How can a small protein grip an oily patch that is bordered by charge? The site on this target, general secretion pathway protein GspF from Acidiferrobacter, sets methionine, phenylalanine and proline side chains beside a run of acidic residues. A binder has to cover the nonpolar surface while leaving those carboxylates either in water or with a suitable partner. All structures and binding outcomes here are computed predictions, not measurements.

Target sequence: MHTPVNQEEFLDLLDQAIFETRDMLSMIESEGEDFELGENAGVFEVLERMLVALHTEICAGHHAFGGSALAYTDLLARFRSRIPFADVLEMLNTVQKDGFA

Starting design, a minibinder of 94 residues: MTLEELKKLVDETFEKIKEIAKNAPDELAFLIHALVLQYKLKKEIKKLPEGSPDKKELAKYMRMKLNEMVRELGDGGDALEYFAERFEKMLDEL

The two are predicted to dock like this:
Amino acid sequence: MHTPVNQEEFLDLLDQAIFETRDMLSMIESEGEDFELGENAGVFEVLERMLVALHTEICAGHHAFGGSALAYTDLLARFRSRIPFADVLEMLNTVQKDGFA
Amino acid sequence: MTLEELKKLVDETFEKIKEIAKNAPDELAFLIHALVLQYKLKKEIKKLPEGSPDKKELAKYMRMKLNEMVRELGDGGDALEYFAERFEKMLDEL
């Protein structure tokens, strides 16, 4: 995984995060009813909505890079060990806070 | 994917699962990570035609790798047992 240096690369990494989130939801739907996966489905549903909203705002030109963390920061902090792609979410958040070089 | 490429993916998948078993902070974290890896592997294998001889060979290969992993991890507790049962179920459905 490389650090995005512009909006296009940021969107590519964001697309990866959305894909991974949807893949997790699909896995839970197909396999998760027999244990605590069902309790965690809500986390991924919220995450998907936040990531898609971010994607929409960036494509519309309504998103400012730099200065403030992304909306999912608290969710990521609480559920990091349960998110197999947490490193992607952390990279996006780091780039968002720092801005593009 | 070729059969050789799929066997390599199987190898990589089991190595990742073993690494998760060593590093996960709790059983639920292990299961979530391991089950999504199994799900991703299942999707790649399902791209093969139904009844393909390659599917049968992969099922044999994956069962061998599953048995090896269970032996290596030893008494992995309830989470490893649950994962192994889910994996066996997937193999039976191929």

The binder starts with helix 2 lying across target M24, M27 and P84, and helix 4 meeting target E31, D34 and F35. Each trial makes one or more changes to the incumbent, the best design so far.

## Trial 1: A29I

Q: Binder A29, on helix 2, rests against target S81. What does the change A29I do?

A: It is predicted to improve binding greatly, and it enters the incumbent. I29 touches target R82 as well as S81. The larger side chain probably covers surface that alanine cannot reach, and the design gains even though binder P25 leaves target S81, binder D26 loses its salt bridge to target R82, and binder I32 leaves target M24.

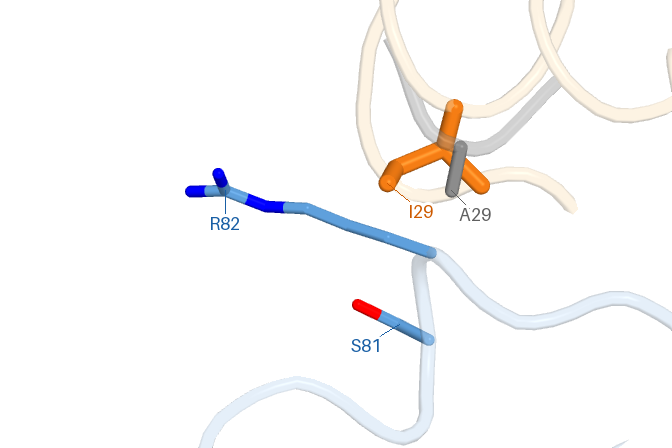
A29I is shown with the old side chain in gray, the new one in orange, and target S81 and R82 in blue. Here and below, any dashes link polar atoms that lie close in one sampled model; a bond that most other predictions lack is treated as absent in the text.

## Trial 2: L28I, I32V, L35Y

Q: On helix 2, L28 grazes target E36, L37 and N40, I32 sits against target R82 and P84, and L35 meets target M27 and E31. How do L28I, I32V and L35Y fare together?

A: Predicted binding is much weaker, so the incumbent stays. The variant has no reliable placement on the target. Valine may leave a gap and tyrosine may crowd its neighbours, but their effects cannot be separated from each other or from L28I.

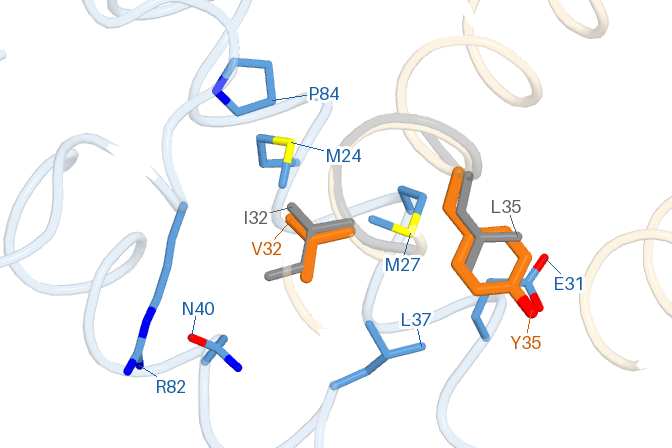
I32V and L35Y are laid onto the earlier design's pose, near target M27, E31, R82 and P84.

## Trial 3: K40I

Q: K40, on binder helix 2, forms salt bridges with target E20 and D23. What follows from K40I?

A: The variant is far less likely to bind, by the model, and is dropped. No trustworthy bound arrangement emerges. Isoleucine offers neither charge nor a side-chain hydrogen bond, so it probably makes a poor neighbour for these acids.

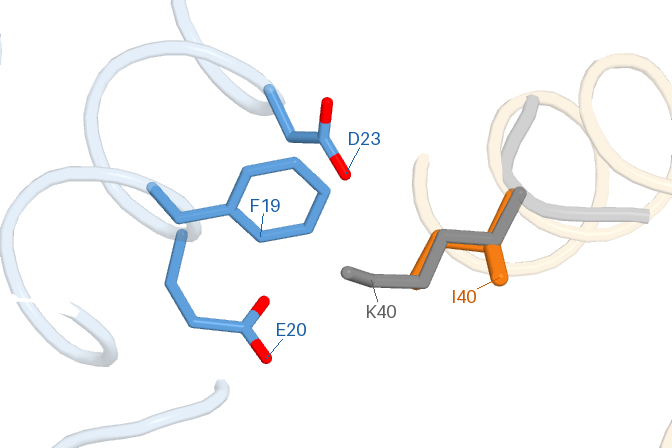
K40I is overlaid on the earlier pose beside target F19, E20 and D23.

## Trial 4: Q38H

Q: Binder Q38 lies on helix 2 without a consistent target contact. Does Q38H matter?

A: It comes out behind in the prediction, and glutamine stays. H38 finds no regular partner either, and the binder sits differently on the target. The contacts do not explain the loss.

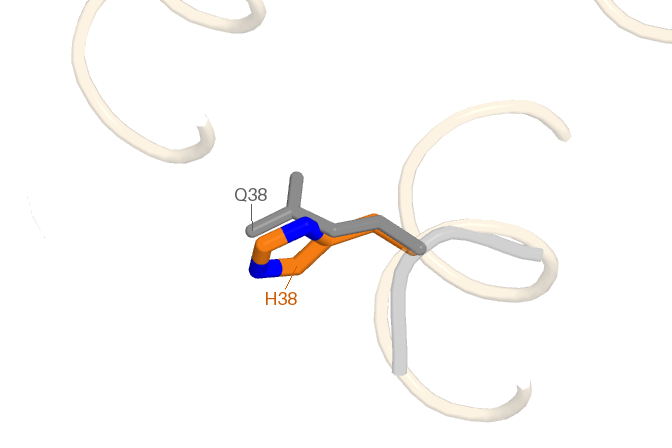
Q38H is shown with the old binder laid onto the new pose and no target residue near enough to draw.

## Trial 5: R86M

Q: R86, on binder helix 4, lies against target E31 and forms a salt bridge with it. What is the effect of R86M?

A: The change is predicted to impair binding and is not kept. The binder takes a different pose, in which M86 only brushes target E45. Methionine is long and flexible but neutral, which suggests that arginine's charge helps to position this helix.

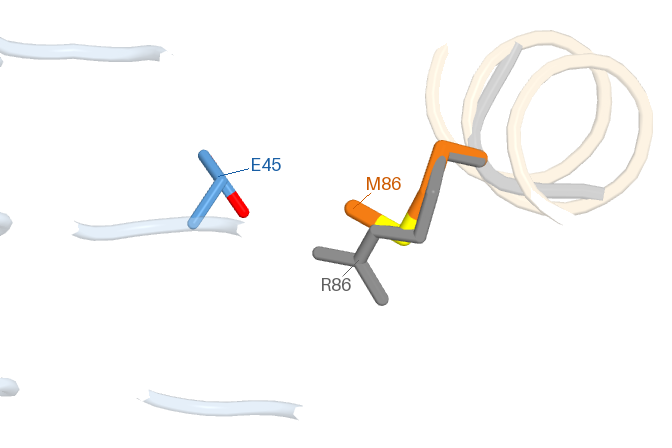
R86M appears near target E45, with the old binder laid onto the new pose.

## Trial 6: L31N, K40S, R86G

Q: On helix 2, binder L31 has no steady partner and K40 pairs with target E20 and D23. On helix 4, R86 pairs with target E31. What happens with L31N, K40S and R86G?

A: The design falls far behind the incumbent in the prediction, with no dependable pose. Removing positive charge from both helices is a plausible cause, in line with trials 3 and 5, although no single change is isolated here.

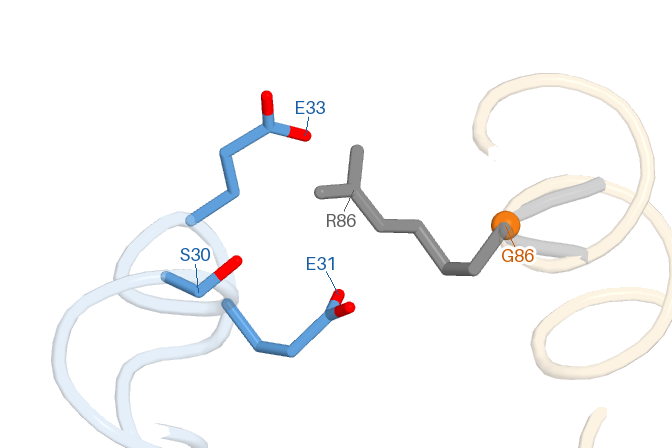
R86G is placed on the earlier pose beside target S30, E31 and E33.

## Trial 7: I32Y

Q: Binder I32, on helix 2, presses against target R82 and P84. How does I32Y compare?

A: Binding is predicted to be much weaker, and isoleucine remains. The model cannot place the variant with confidence. A long aromatic side chain with a polar tip may not fit a space that suits a compact, branched hydrocarbon.

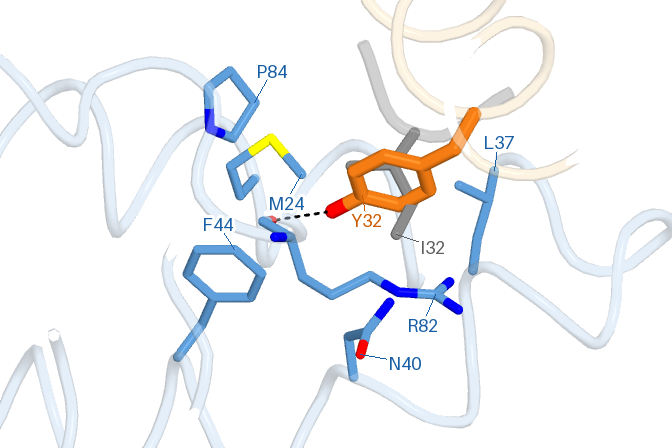
I32Y is drawn among target M24, L37, N40, F44, R82 and P84.

## Trial 8: H33W, Y39S, K40N

Q: Along helix 2, H33 hydrogen-bonds to the backbone of target S81 and touches P84, Y39 covers target D23, S26 and M27, and K40 pairs with target E20 and D23. What do H33W, Y39S and K40N do?

A: Together they are predicted to impair binding severely, and none is retained. The bound position is uncertain. Added bulk at 33, lost packing at 39 and lost charge at 40 could each contribute.

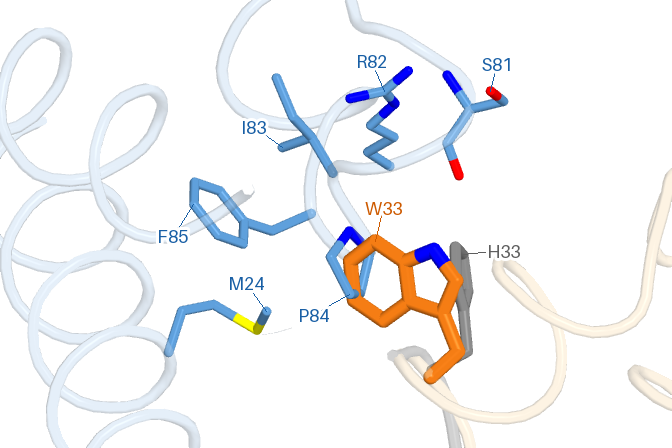
H33W is superimposed on the earlier pose near target M24 and S81 through F85.

## Trial 9: Y39S

Q: What does Y39S do alone, replacing the helix 2 ring that lies over target D23, S26 and M27?

A: By the model, this design is much less likely to bind, so the incumbent stands. It settles into no convincing pose. Serine keeps a hydroxyl but is probably too short to span this stretch of the target helix.

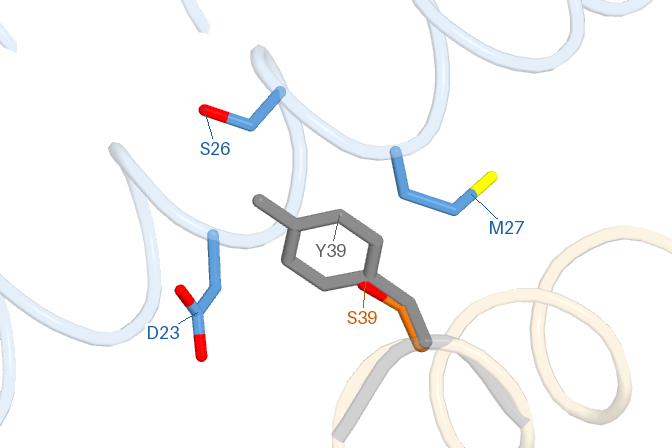
Y39S is laid onto the earlier pose opposite target D23, S26 and M27.

## Trial 10: V36Y

Q: Binder V36, on helix 2, contacts target M24, M27 and P84. What comes of V36Y?

A: Predicted binding is stronger, and the variant becomes the incumbent. Y36 lies against target D23, M24, P84 and F85 and hydrogen-bonds to E20. Tyrosine seems suited to this boundary, with a ring for the nonpolar patch and a hydroxyl for its acidic edge.

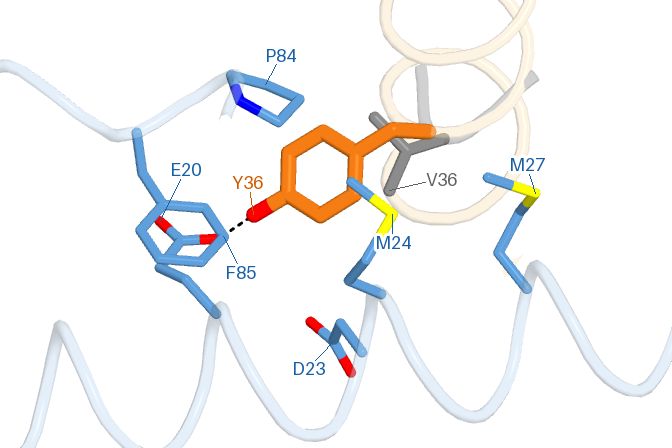
V36Y is shown with target E20, D23, M24, M27, P84 and F85.

## Trial 11: L31F, K40A, D78L

Q: Binder L31, on helix 2, now rests on target F35, which D78 on helix 4 only skims. Binder K40 still pairs with target E20 and D23. How do L31F, K40A and D78L fare?

A: They come out far behind in the prediction and are discarded. No clear docking arrangement is found. Losing the lysine may be enough to account for this, but the other changes are not tested separately.

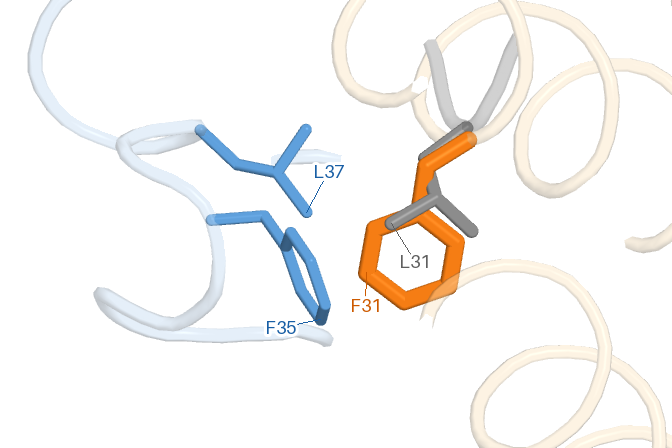
L31F is overlaid on the earlier pose next to target F35 and L37.

## Trial 12: H33K

Q: In the incumbent, H33 on helix 2 leans on target P84. What does H33K bring?

A: It brings much weaker predicted binding, so histidine stays. K33 still touches target P84 and hydrogen-bonds to the backbone of S81, while binder I32 loses contact with P84. A positive charge may be unwelcome near target R82, but these modest contact shifts do not explain so large a drop.

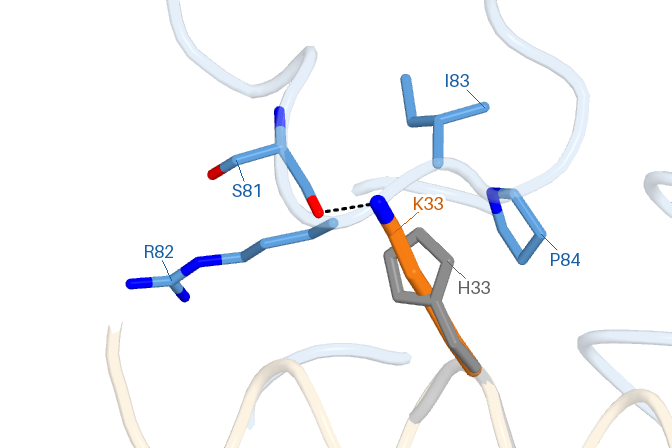
H33K appears beside target S81, R82, I83 and P84.

## Trial 13: E27H

Q: Binder E27, early in helix 2, makes only glancing contact with target F35. What is the result of E27H?

A: The change is predicted to impair binding sharply and is rejected. H27 just reaches target E36. Elsewhere, binder I29 comes off target R82, and binder Y82 loses its hydrogen bonds to target E31 and D34. The effect may be indirect, and its cause is unclear.

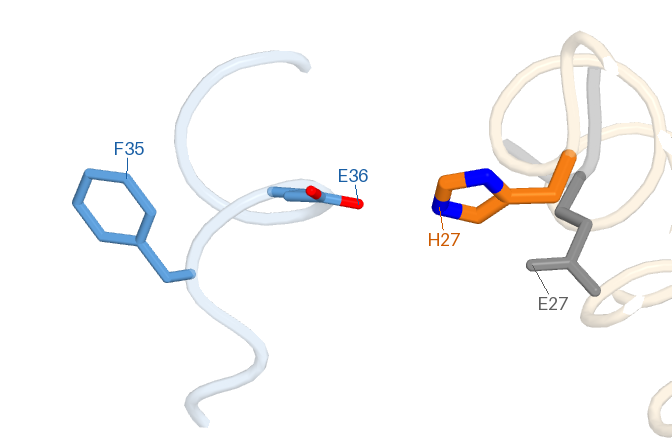
E27H is drawn with target F35 and E36.

## Trial 14: L28M, Q38R, Y82K

Q: On helix 2, L28 lightly brushes target F35, E36, L37 and N40, and Q38 has no regular partner. On helix 4, Y82 hydrogen-bonds to target E31 and D34 and lies against D34 and F35. What happens with L28M, Q38R and Y82K?

A: The combination comes out ahead in the prediction, and all three changes pass into the incumbent. M28 lies along target R82, R38 forms a salt bridge with target E31, and K82 keeps contact with target F35.

Neighbours adjust too: binder I32 trades target P84 for N40, binder L35 trades target E31 for F35, and binder R86 gains packing against target D34. Extra positive charge near the acids and new packing by methionine may both help, though the credit belongs only to the set.

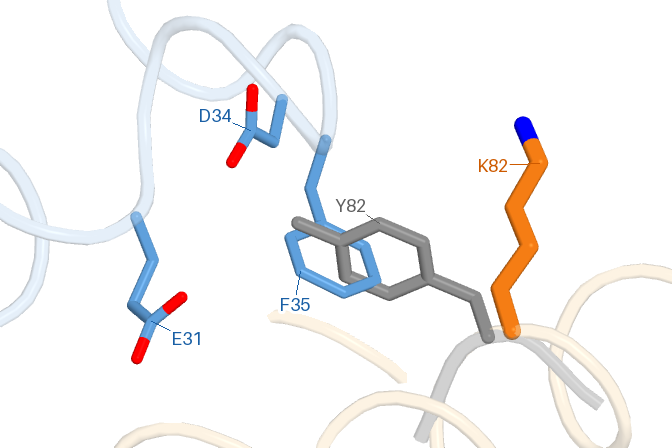
Y82K is shown next to target E31, D34 and F35.

## Trial 15: Y39R

Q: Y39, on binder helix 2, still covers target D23, S26 and M27. How does Y39R compare?

A: Predicted binding is about the same, and the incumbent keeps tyrosine. R39 covers the same residues, adding a salt bridge to target D23 and a hydrogen bond to S26. Binder I32 gains target L37 and P84 but loses N40, and binder Y36 leaves target D23. Taken with Y39S, this suggests that reach and packing matter more here than an aromatic ring.

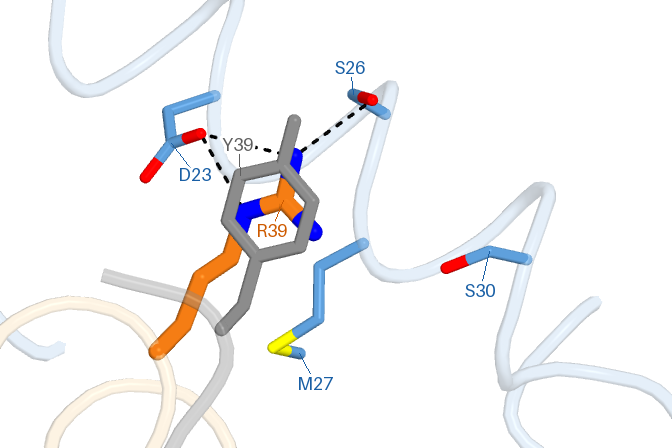
Y39R faces target D23, S26, M27 and S30.

## Trial 16: H33P, R38H, K40R

Q: On helix 2, H33 touches target P84 and hydrogen-bonds to the S81 backbone, while R38 and K40 form salt bridges with target E31 and E20, respectively. What do H33P, R38H and K40R do?

A: The model makes binding far less likely, and the incumbent is unchanged. No pose can be trusted. Proline may distort the helix, and a mostly neutral histidine at 38 would give up the salt bridge. Whether K40R is tolerated alone remains unknown.

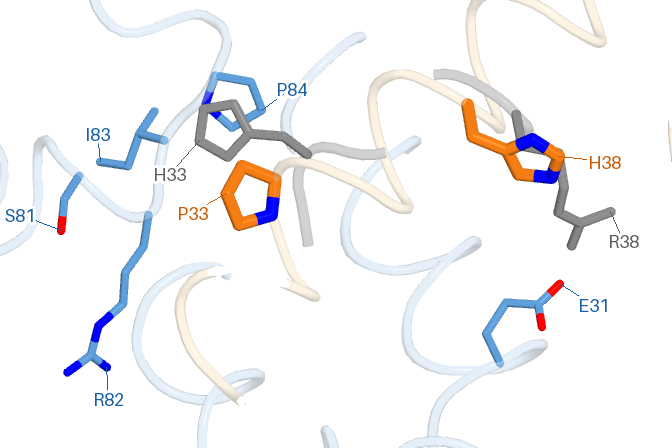
H33P and R38H are shown with target E31 and S81 through P84.

## Trial 17: K40H

Q: Binder K40 reaches from helix 2 to make a salt bridge with target E20. What follows from K40H?

A: Predicted binding is weaker, so lysine is retained. H40 touches target D23 and hydrogen-bonds to it, but the bridge to E20 is gone. A polar contact appears to be only a partial substitute for a positive charge on a long side chain.

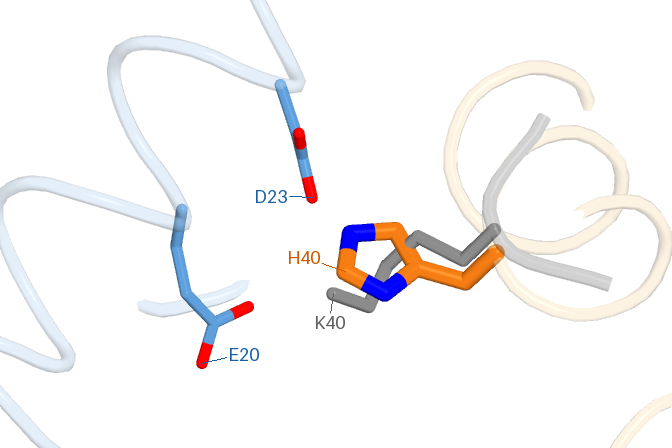
K40H is drawn beside target E20 and D23.

## Trial 18: H33L, L35M, Y36D

Q: Along helix 2, H33 engages target P84 and the S81 backbone, and L35 meets target M27 and F35. Binder Y36 hydrogen-bonds to target E20 while covering D23, M24 and P84. How do H33L, L35M and Y36D fare?

A: They trail the incumbent by a wide margin in the prediction, with no credible bound position. Y36D is a likely contributor, since it removes the ring and puts negative charge near target acids, but the other changes may share the blame.

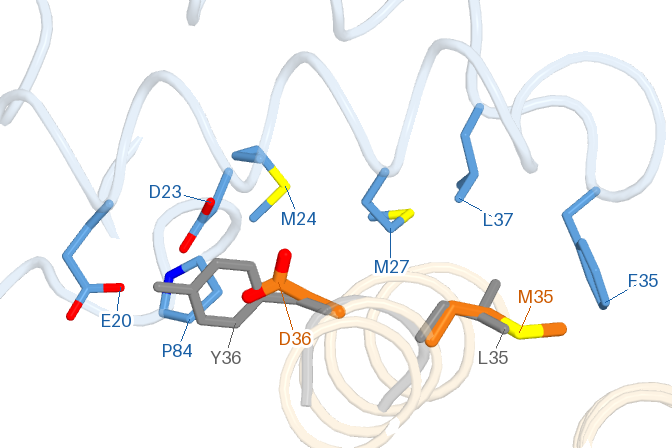
Y36D and L35M are laid onto the earlier pose near target E20, D23, M24, M27, F35 and P84.

## Trial 19: R86Y

Q: Binder R86, on helix 4, now forms salt bridges with target E31 and D34 and lies against D34 and F35. What is the effect of R86Y?

A: It is predicted to impair binding, and arginine stays. Y86 retains only the contact with target F35. Binder I32 exchanges target N40 for L37 and P84, and binder Y36 gains a hydrogen bond to the backbone of target E20. As with R86M, the missing charge is the likely cost.

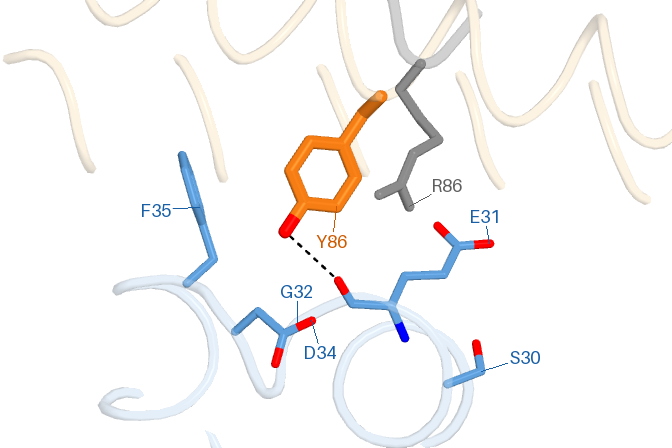
R86Y appears with target S30, E31, G32, D34 and F35.

## What the target wants

The best design comes from trial 14 and carries L28M, A29I, V36Y, Q38R and Y82K. Its predicted binding is far stronger than that of the starting design, and its interface is modelled with confidence.

Final sequence: MTLEELKKLVDETFEKIKEIAKNAPDEMIFLIHALYLRYKLKKEIKKLPEGSPDKKELAKYMRMKLNEMVRELGDGGDALEKFAERFEKMLDEL

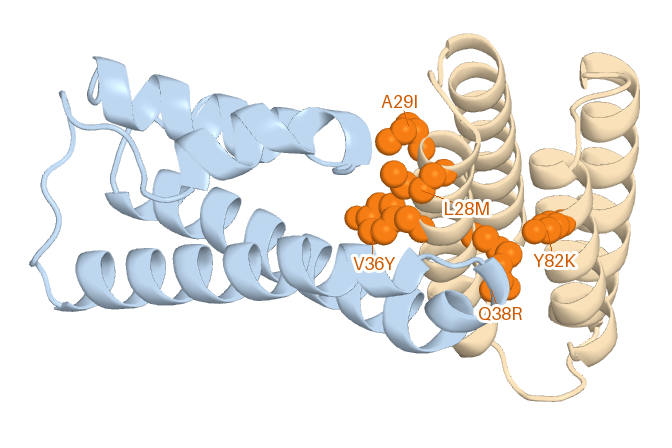
The whole final complex shows the target in pale blue, the binder in pale orange, and side chains that differ from the start as orange spheres.

The predictions favor a helix whose packing side chains are closely matched in size to the site. Isoleucine suits binder position 29, against target S81 and R82, and position 32, against target M24, N40 and R82. Histidine at 33 meets the target loop around P84, and tyrosine at 36 links the nonpolar patch to target E20. Position 39 needs a long side chain, tyrosine or arginine. Binder M28, L31 and L35 complete the packing, though none is tested alone.

Around this core, the predictions favor positive charge facing the acids, most clearly binder K40 at target E20 and binder R86 at target E31 and D34. Binder R38 and K82 are supported only as part of a combination, and binder K43 pairs with target D23 but is never varied. The predictions argue against removing the charge at 40 or 86, shrinking 39 to serine, and placing tyrosine at 32 or lysine at 33. They also disfavor histidine at 27 or 38, even though it makes little or no contact with the target there.